Scientist: The target is a tRNA endonuclease-like protein from unclassified Caudoviricetes: MMTSKPHYVEYYYPDREDKRKELSHMISSANWMKYHHPELPFCHVPNEGMIPVQYREQLLSSGMKPGCSDFLLLAPRHGFTYAAIELKRATKDISSPVSDKQIEWLKACRAEGACSVVCYGFKSFKVFVEWYLN

The starting nanobody is: QVQLQESGGGLVQPGGSLRLSCAASGFTFSDYDMRWYRQAPGEEREFVAFIRWDEGFTNYADSVKGRFTISRDNGKNTLYLQMNSLKPEDTAVYFCVAGPVGGLTSWGQGTQVTVSS

Here is the predicted structure of the unmutated complex.
């Protein structure tokens, strides 16, 4: 199911059997993009949660942005300039909420013409990207 | 029930102008991003222009930049496309498209624009 929220669109195509952690869904999403769309400018933007403490201050000082979306798809489609994609786990009951910093980032991207989305799991990510690129 | 009805198409000479309108009903128009697409015979649908729900952002296909202007009147639930300096390659059926990102997009029936000598 796709649902419009004030500052992003939610893609919720849940897989209730899929209990994988968010990182696993990120790996699946990145691998799928590499295999199917290797020519497109697409990247994972590392979030602060998995960064060793000794490097965190350096990264923040060099421009790492808390709440930045997990992926950027830098291809214009459907009148959007790019896509900013936040990835969650496969269902809402096992996912962290979309934080205020994540909402602030997605809102700022939308103000610049981006397609800002939250995708619940790799399945939802695939549904979104297949629409976005076609 | 979302309803989109385009009007303003027709036959025009190269260099001429047309203004398309799209009347919207059955949804809260001011909550939705709006787009124009076009389709020439035997071709795939092509993005033309985009306007955000709050009118604060617009974007255009490179082929129409500087010639076409998208606008909206949220008080009248109407989308517009001002087309200037029309070329034969602009000949197509123009569709008004409403909806959020992803699979719930609604399309009008289209209006024919023909640019010919």
């Amino acid at each position: 199911m796709m649902t419009s929220k004030p500052h992003y669109v939610e893609y919720y195509y849940p897989d209730r059997e899929d209990k994988r952690k968010e990182l696993s869904h990120m790996i699946s999403s990145a691998n799928w993009m590499k295999y199917h769309h290797p020519e497109l400018p697409f990247c994972h933007v590392p979030n602060e949660g998995m960064i060793p403490v000794q490097y965190r201050e350096q990264l923040l000082s060099s421009g790492m942005k808390p709440g930045c979306s997990d992926f950027l798809l830098l291809a214009p489609r459907h009148g959007f300039t790019y896509a900013a994609i936040e990835l969650k786990r496969a269902t809402k009951d096992i996912s962290s909420p979309v934080s205020d910093k994540q909402i602030e980032w997605l809102k700022a991207c939308r103000a610049e013409g981006a397609c800002s989305v939250v995708c619940y799991g790799f399945k939802s990510f695939k549904v979104f990207v297949e629409w976005y690129l076609n | 029930q979302v309803q989109l009805q385009e009007s303003g198409g027709g036959l025009v000479q190269p260099g001429g102008s047309l203004r398309l309108s799209c009347a919207a009903s059955g949804f809260t128009f001011s909550d939705y991003d709006m787009r124009w697409y076009r389709q020439a015979p035997g071709e795939e649908r092509e993005f033309v222009a985009f306007i955000r729900w709050d009118e604060g952002f617009t974007n255009y296909a490179d082929s129409v930049k500087g010639r076409f202007t998208i606008s909206r009147d949220n008080g009248k639930n109407t989308l517009y496309l001002q087309m200037n300096s029309l070329k034969p390659e602009d000949t197509a059926v123009y569709f008004c498209v409403a909806g959020p990102v992803g699979g719930l997009t609604s399309w009008g029936q289209g209006t024919q624009v023909t640019v010919s000598s």

Colleague: Every structure and binding outcome here comes from computation, with nothing measured.

Scientist: Numbering sequentially along each chain, how would lysine in place of the binder's Phe50 change its engagement with the target?

Colleague: It weakens predicted engagement, so the starting sequence remains the working design. Phe50, in CDR2, rests against the target's loop residues Gly79 and Phe80. With lysine, no reliable bound arrangement emerges. That largely nonpolar patch probably suits an aromatic ring better than a flexible, charged chain.

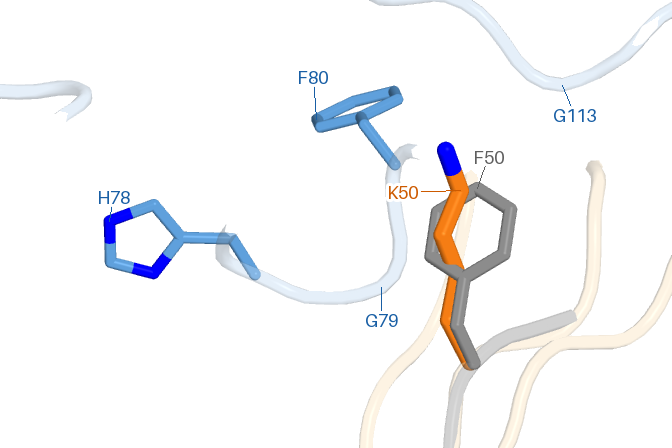
Lysine in place of Phe50, overlaid on the earlier pose near target Gly79 and Phe80, with the old side chain gray, the new one orange and target residues blue. Each close-up shows one of several predicted models, with close polar atoms joined by dashes; the description keeps to bonds found in a majority of the models.

Scientist: Would you expect glutamate in place of Arg52 to loosen the binder's hold?

Colleague: Yes, the predicted hold loosens, and we keep arginine. This CDR2 residue hydrogen-bonds to the backbone of the target's helical Arg110 and Ala111, and lies against Ala111. The variant's placement is uncertain, but glutamate cannot donate hydrogen bonds to backbone carbonyls as arginine can, which may explain the loss.

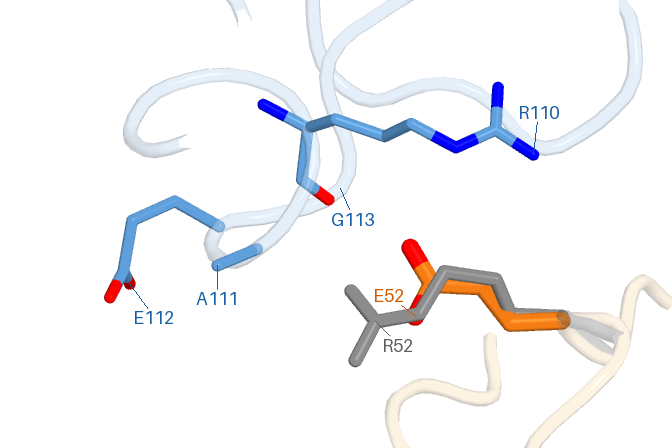
Glutamate in place of Arg52, overlaid on the earlier pose near target Arg110 and Ala111.

Scientist: What's the likely effect of serine in place of Asp33?

Colleague: Likely a loss in binding, so aspartate stays. Asp33, in CDR1, forms a salt bridge with the target's Arg110. Serine is shorter and neutral, and the variant has no dependable pose. Losing the charge could matter, though this trial can't separate the bridge from anything else aspartate does.

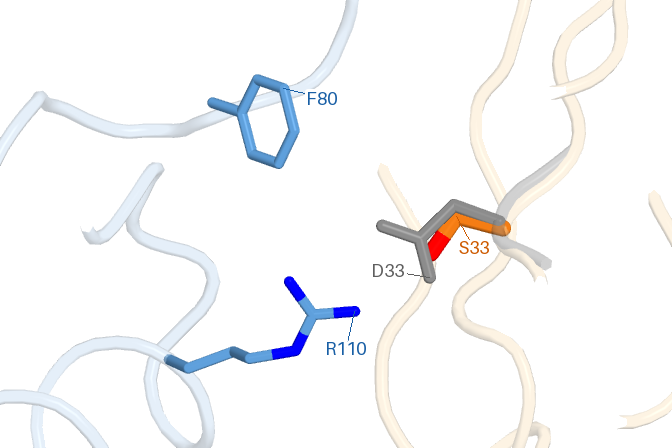
Serine in place of Asp33, overlaid on the earlier pose near target Phe80 and Arg110.

Scientist: How would aspartate in place of Phe50 affect engagement?

Colleague: Predicted engagement weakens, and the working design stands. The ring that covers the target's Gly79 and Phe80 is gone, and the binder can't be placed with confidence. Since both positive and negative replacements fare worse, I infer that this spot favors nonpolar bulk.

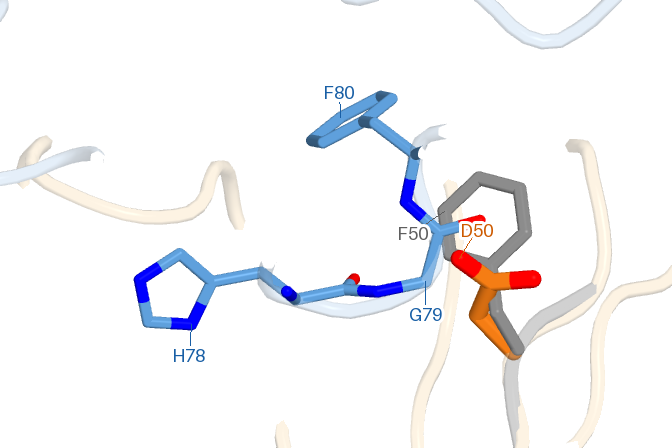
Aspartate in place of Phe50, overlaid on the earlier pose near target Gly79 and Phe80.

Scientist: Would arginine in place of Pro100 loosen the hold?

Colleague: No, it tightens the predicted hold, and this becomes the working design. Pro100, in CDR3, sits against the target's Ser4, whereas arginine only grazes Ser4 and Trp131. Elsewhere, the binder's Gly103 gains a backbone hydrogen bond to Trp131, so removing proline's constraint may let the loop settle differently.

There are apparent costs. The binder's Asp33 loses its salt bridge to Arg110, its Arg35 loses contact with Phe80, and its Tyr37 loses a hydrogen bond to His78. Its Arg52 also sits close to the like charge of Arg110. The contacts alone don't explain the net gain.

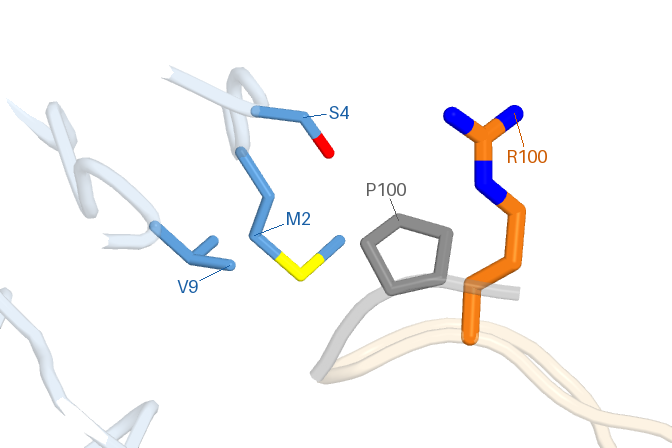
Arginine in place of Pro100, with target Met2, Ser4 and Val9.

Scientist: What's the likely effect of proline in place of Leu104?

Colleague: Likely a gain in binding, and the swap joins Arg100 in the working design. Neither residue makes a lasting contact with the target from this CDR3 position, so contacts offer no explanation. Proline restricts the backbone and might steady the loop in a useful shape.

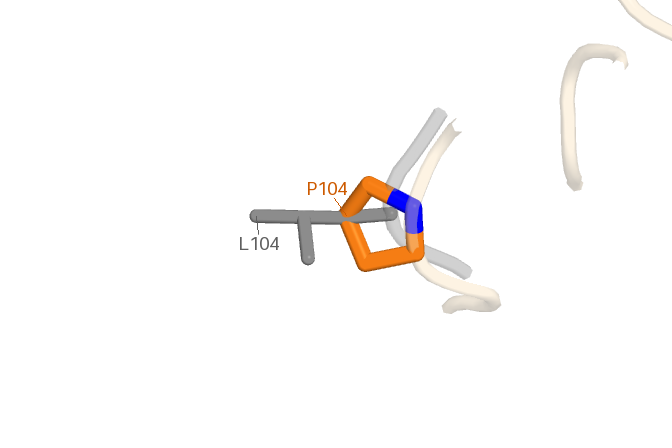
Proline in place of Leu104, with no target residue near enough to be drawn.

Scientist: How would histidine in place of Gly103 change engagement?

Colleague: It weakens engagement in the prediction, so glycine stays. The backbone of Gly103 hydrogen-bonds to Trp131, on a target helix. Histidine loses that bond and merely brushes Met2 and Trp131. Glycine's small size and flexibility probably let CDR3 approach at the angle the bond needs.

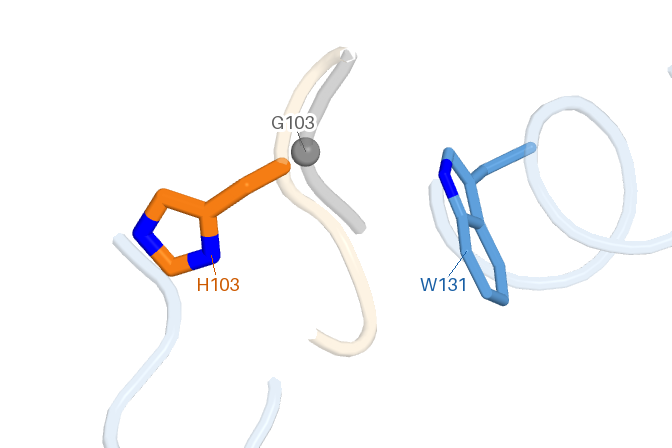
Histidine in place of Gly103, with target Trp131.

Scientist: Would you expect threonine in place of Asp33 to loosen the hold?

Colleague: Yes, the predicted hold loosens greatly, and we keep aspartate. In the working design, Asp33 has only a glancing contact with the target's Phe80, yet the threonine variant finds no convincing pose. The salt bridge to Arg110 is already absent, so its loss can't be the cause. Aspartate may instead support the binder's own loops or balance nearby positive charges.

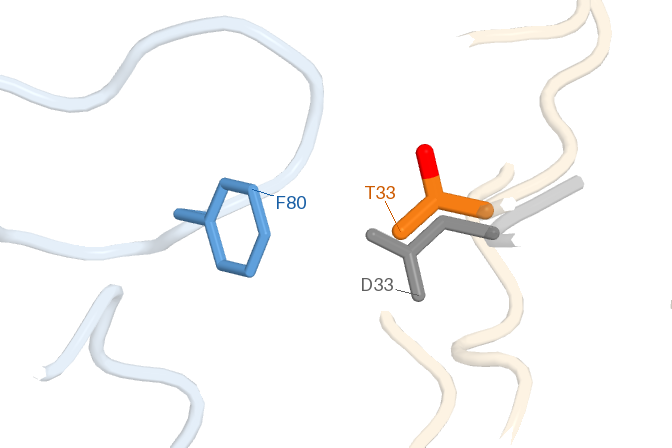
Threonine in place of Asp33, with target Phe80.

Scientist: What's the likely effect of leucine in place of Asn59?

Colleague: Likely a large loss in binding, so the swap is dropped. Asn59, in CDR2, hydrogen-bonds to the backbone of the target's Gly79. With leucine, the bound arrangement is unresolved. Leucine is similar in size but its side chain can't hydrogen-bond, which suggests that this stretch of backbone needs a polar partner.

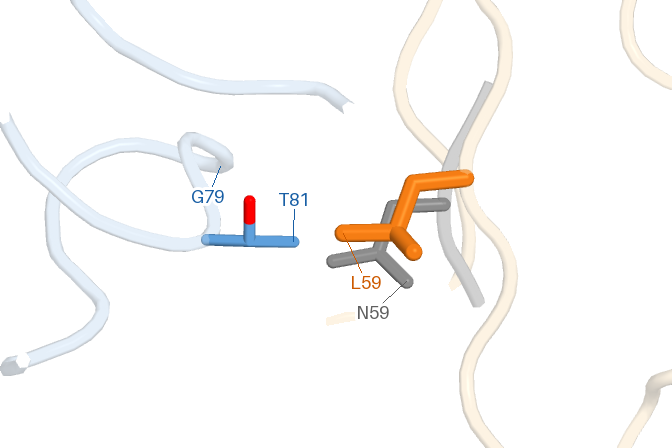
Leucine in place of Asn59, with target Gly79 and Thr81.

Scientist: How would lysine in place of Phe57 change engagement?

Colleague: It sharply weakens predicted engagement, and phenylalanine stays. This CDR2 ring lies across the target's Thr81, Glu112 and Gly113. Lysine could in principle pair with Glu112, but the variant has no trustworthy placement. The broad, flat face of the ring seems more useful here than a complementary charge.

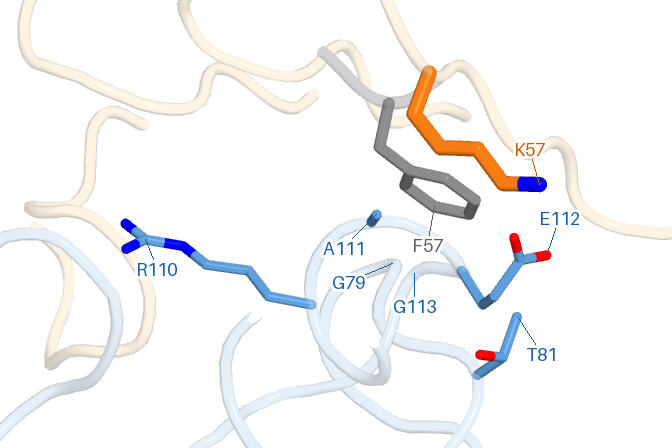
Lysine in place of Phe57, with target Thr81, Glu112 and Gly113.

Scientist: Would phenylalanine in place of Val101 loosen the hold?

Colleague: Yes, by a lot in the prediction, so we keep valine. From CDR3, Val101 nestles among the target's Val9, Phe80, Cys115 and Trp131. Phenylalanine still meets the first three, but trades Trp131 for Arg110 and Ser116. Both side chains are hydrophobic, so shape is the probable problem: the larger ring appears unable to sit where valine does.

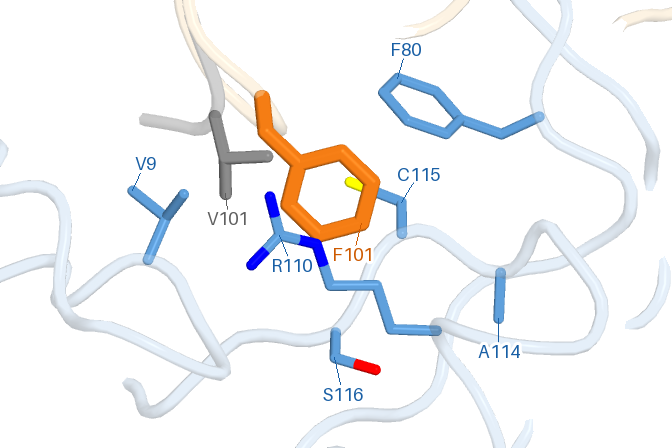
Phenylalanine in place of Val101, with the old binder overlaid on the new pose near target Val9, Phe80, Arg110, Cys115 and Ser116.

Scientist: What's the likely effect of aspartate in place of Gly102?

Colleague: Likely a large drop in binding, leaving the working design as it is. Gly102, in CDR3, makes a backbone hydrogen bond to Tyr11 on a target strand. The aspartate variant can't be positioned reliably. A charged side chain may be hard to accommodate where the backbone comes so close.

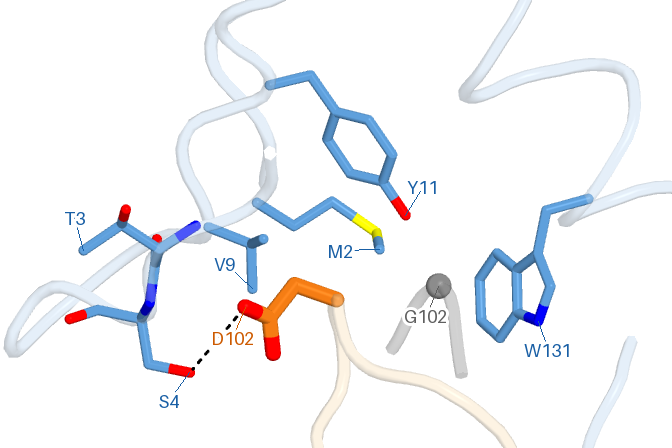
Aspartate in place of Gly102, with target Met2, Val9, Tyr11 and Trp131.

Scientist: How would aspartate in place of Glu55 change engagement?

Colleague: It strengthens predicted engagement, and the working design takes it on. Glu55, in CDR2, has no persistent target contact, while Asp55 forms a salt bridge with the target's Arg110. The binder's Asp54 gains a bridge to Arg110 too, and its Arg52 gains a hydrogen bond to the backbone of Ala114. The charge is unchanged, so the shorter side chain presumably positions its carboxylate better and helps the surrounding loop fit.

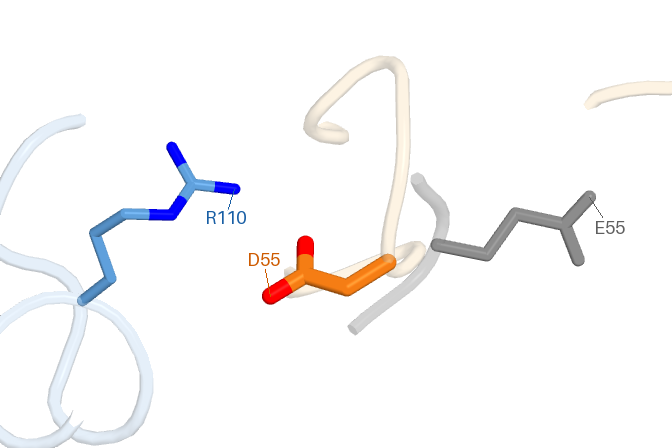
Aspartate in place of Glu55, with target Arg110.

Scientist: With Asp55 present, would aspartate in place of Gly102 loosen the hold?

Colleague: Yes, the predicted hold is again far looser, and glycine stays. Asp102 touches the target's Met2 but lacks glycine's backbone hydrogen bond to Tyr11. The neighboring Gly103 also loses its bond to Trp131. One added side chain seems to disturb both backbone attachments of CDR3.

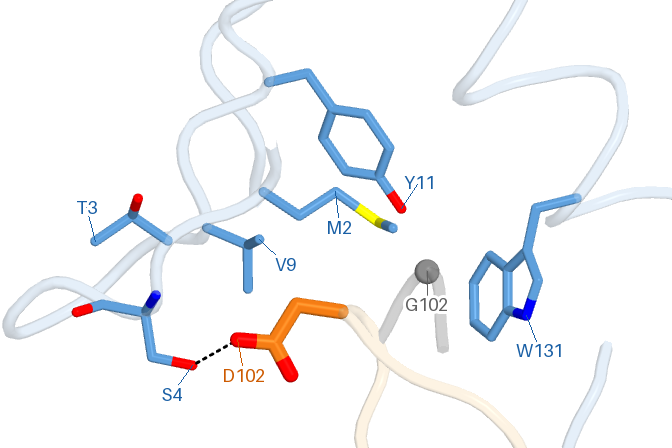
Aspartate in place of Gly102 in the Asp55 design, with target Met2, Tyr11 and Trp131.

Scientist: And what's the likely effect of serine in place of Asp33 in this working design?

Colleague: Likely a large loss in binding, so the swap isn't kept. Asp33 just skims the target's Phe80, and serine makes no stable contact. That difference is too small to explain the outcome. With serine and threonine both faring worse, an indirect role for the aspartate is plausible.

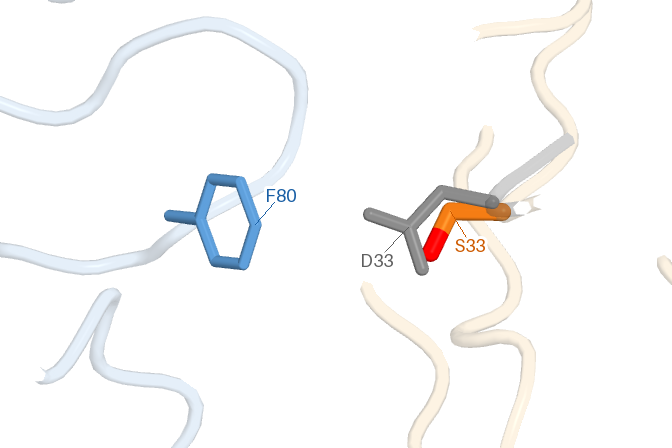
Serine in place of Asp33 in the Asp55 design, with target Phe80.

Scientist: Which design comes out best overall?

Colleague: The one carrying Asp55, Arg100 and Pro104. Its predicted binding is far better than the starting design's, though confidence in the modelled interface is only moderate. Its sequence is: QVQLQESGGGLVQPGGSLRLSCAASGFTFSDYDMRWYRQAPGEEREFVAFIRWDDGFTNYADSVKGRFTISRDNGKNTLYLQMNSLKPEDTAVYFCVAGRVGGPTSWGQGTQVTVSS

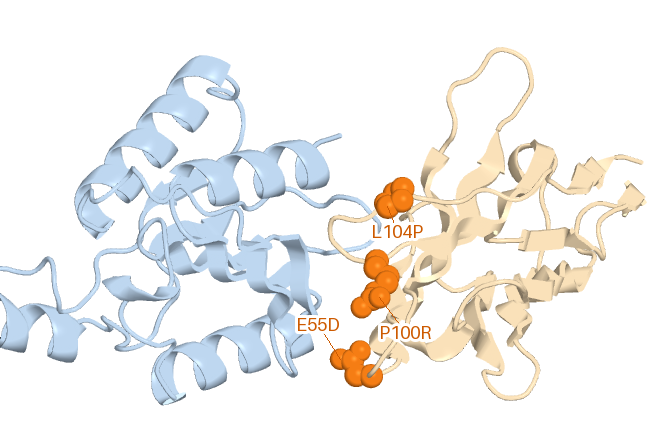
The whole final complex, with the target pale blue, the binder pale orange and the side chains that differ from the start as orange spheres.

Scientist: What does this target want from a binder?

Colleague: Around the target's loop from His78 to Phe80 and the nearby Glu112 and Gly113, the predictions favor aromatic rings at binder positions 50 and 57, and a hydrogen-bonding asparagine at 59. Arg35 and Phe47 also meet that loop, though no trial tests them. At the target's Arg110, the favored arrangement is Asp54 and Asp55 pairing with its charge while the binder's Arg52 bonds to its backbone.

In CDR3, the predictions favor a compact valine at 101 for the hydrophobic patch, then glycines at 102 and 103 whose backbones bond to the target's Tyr11 and Trp131. Arg100, Pro104 and Asp33 are preferred despite little or no direct contact. They argue against charges replacing the aromatic rings, an acid at 52, leucine at 59, a small hydroxyl side chain at 33, and added bulk at 101 to 103.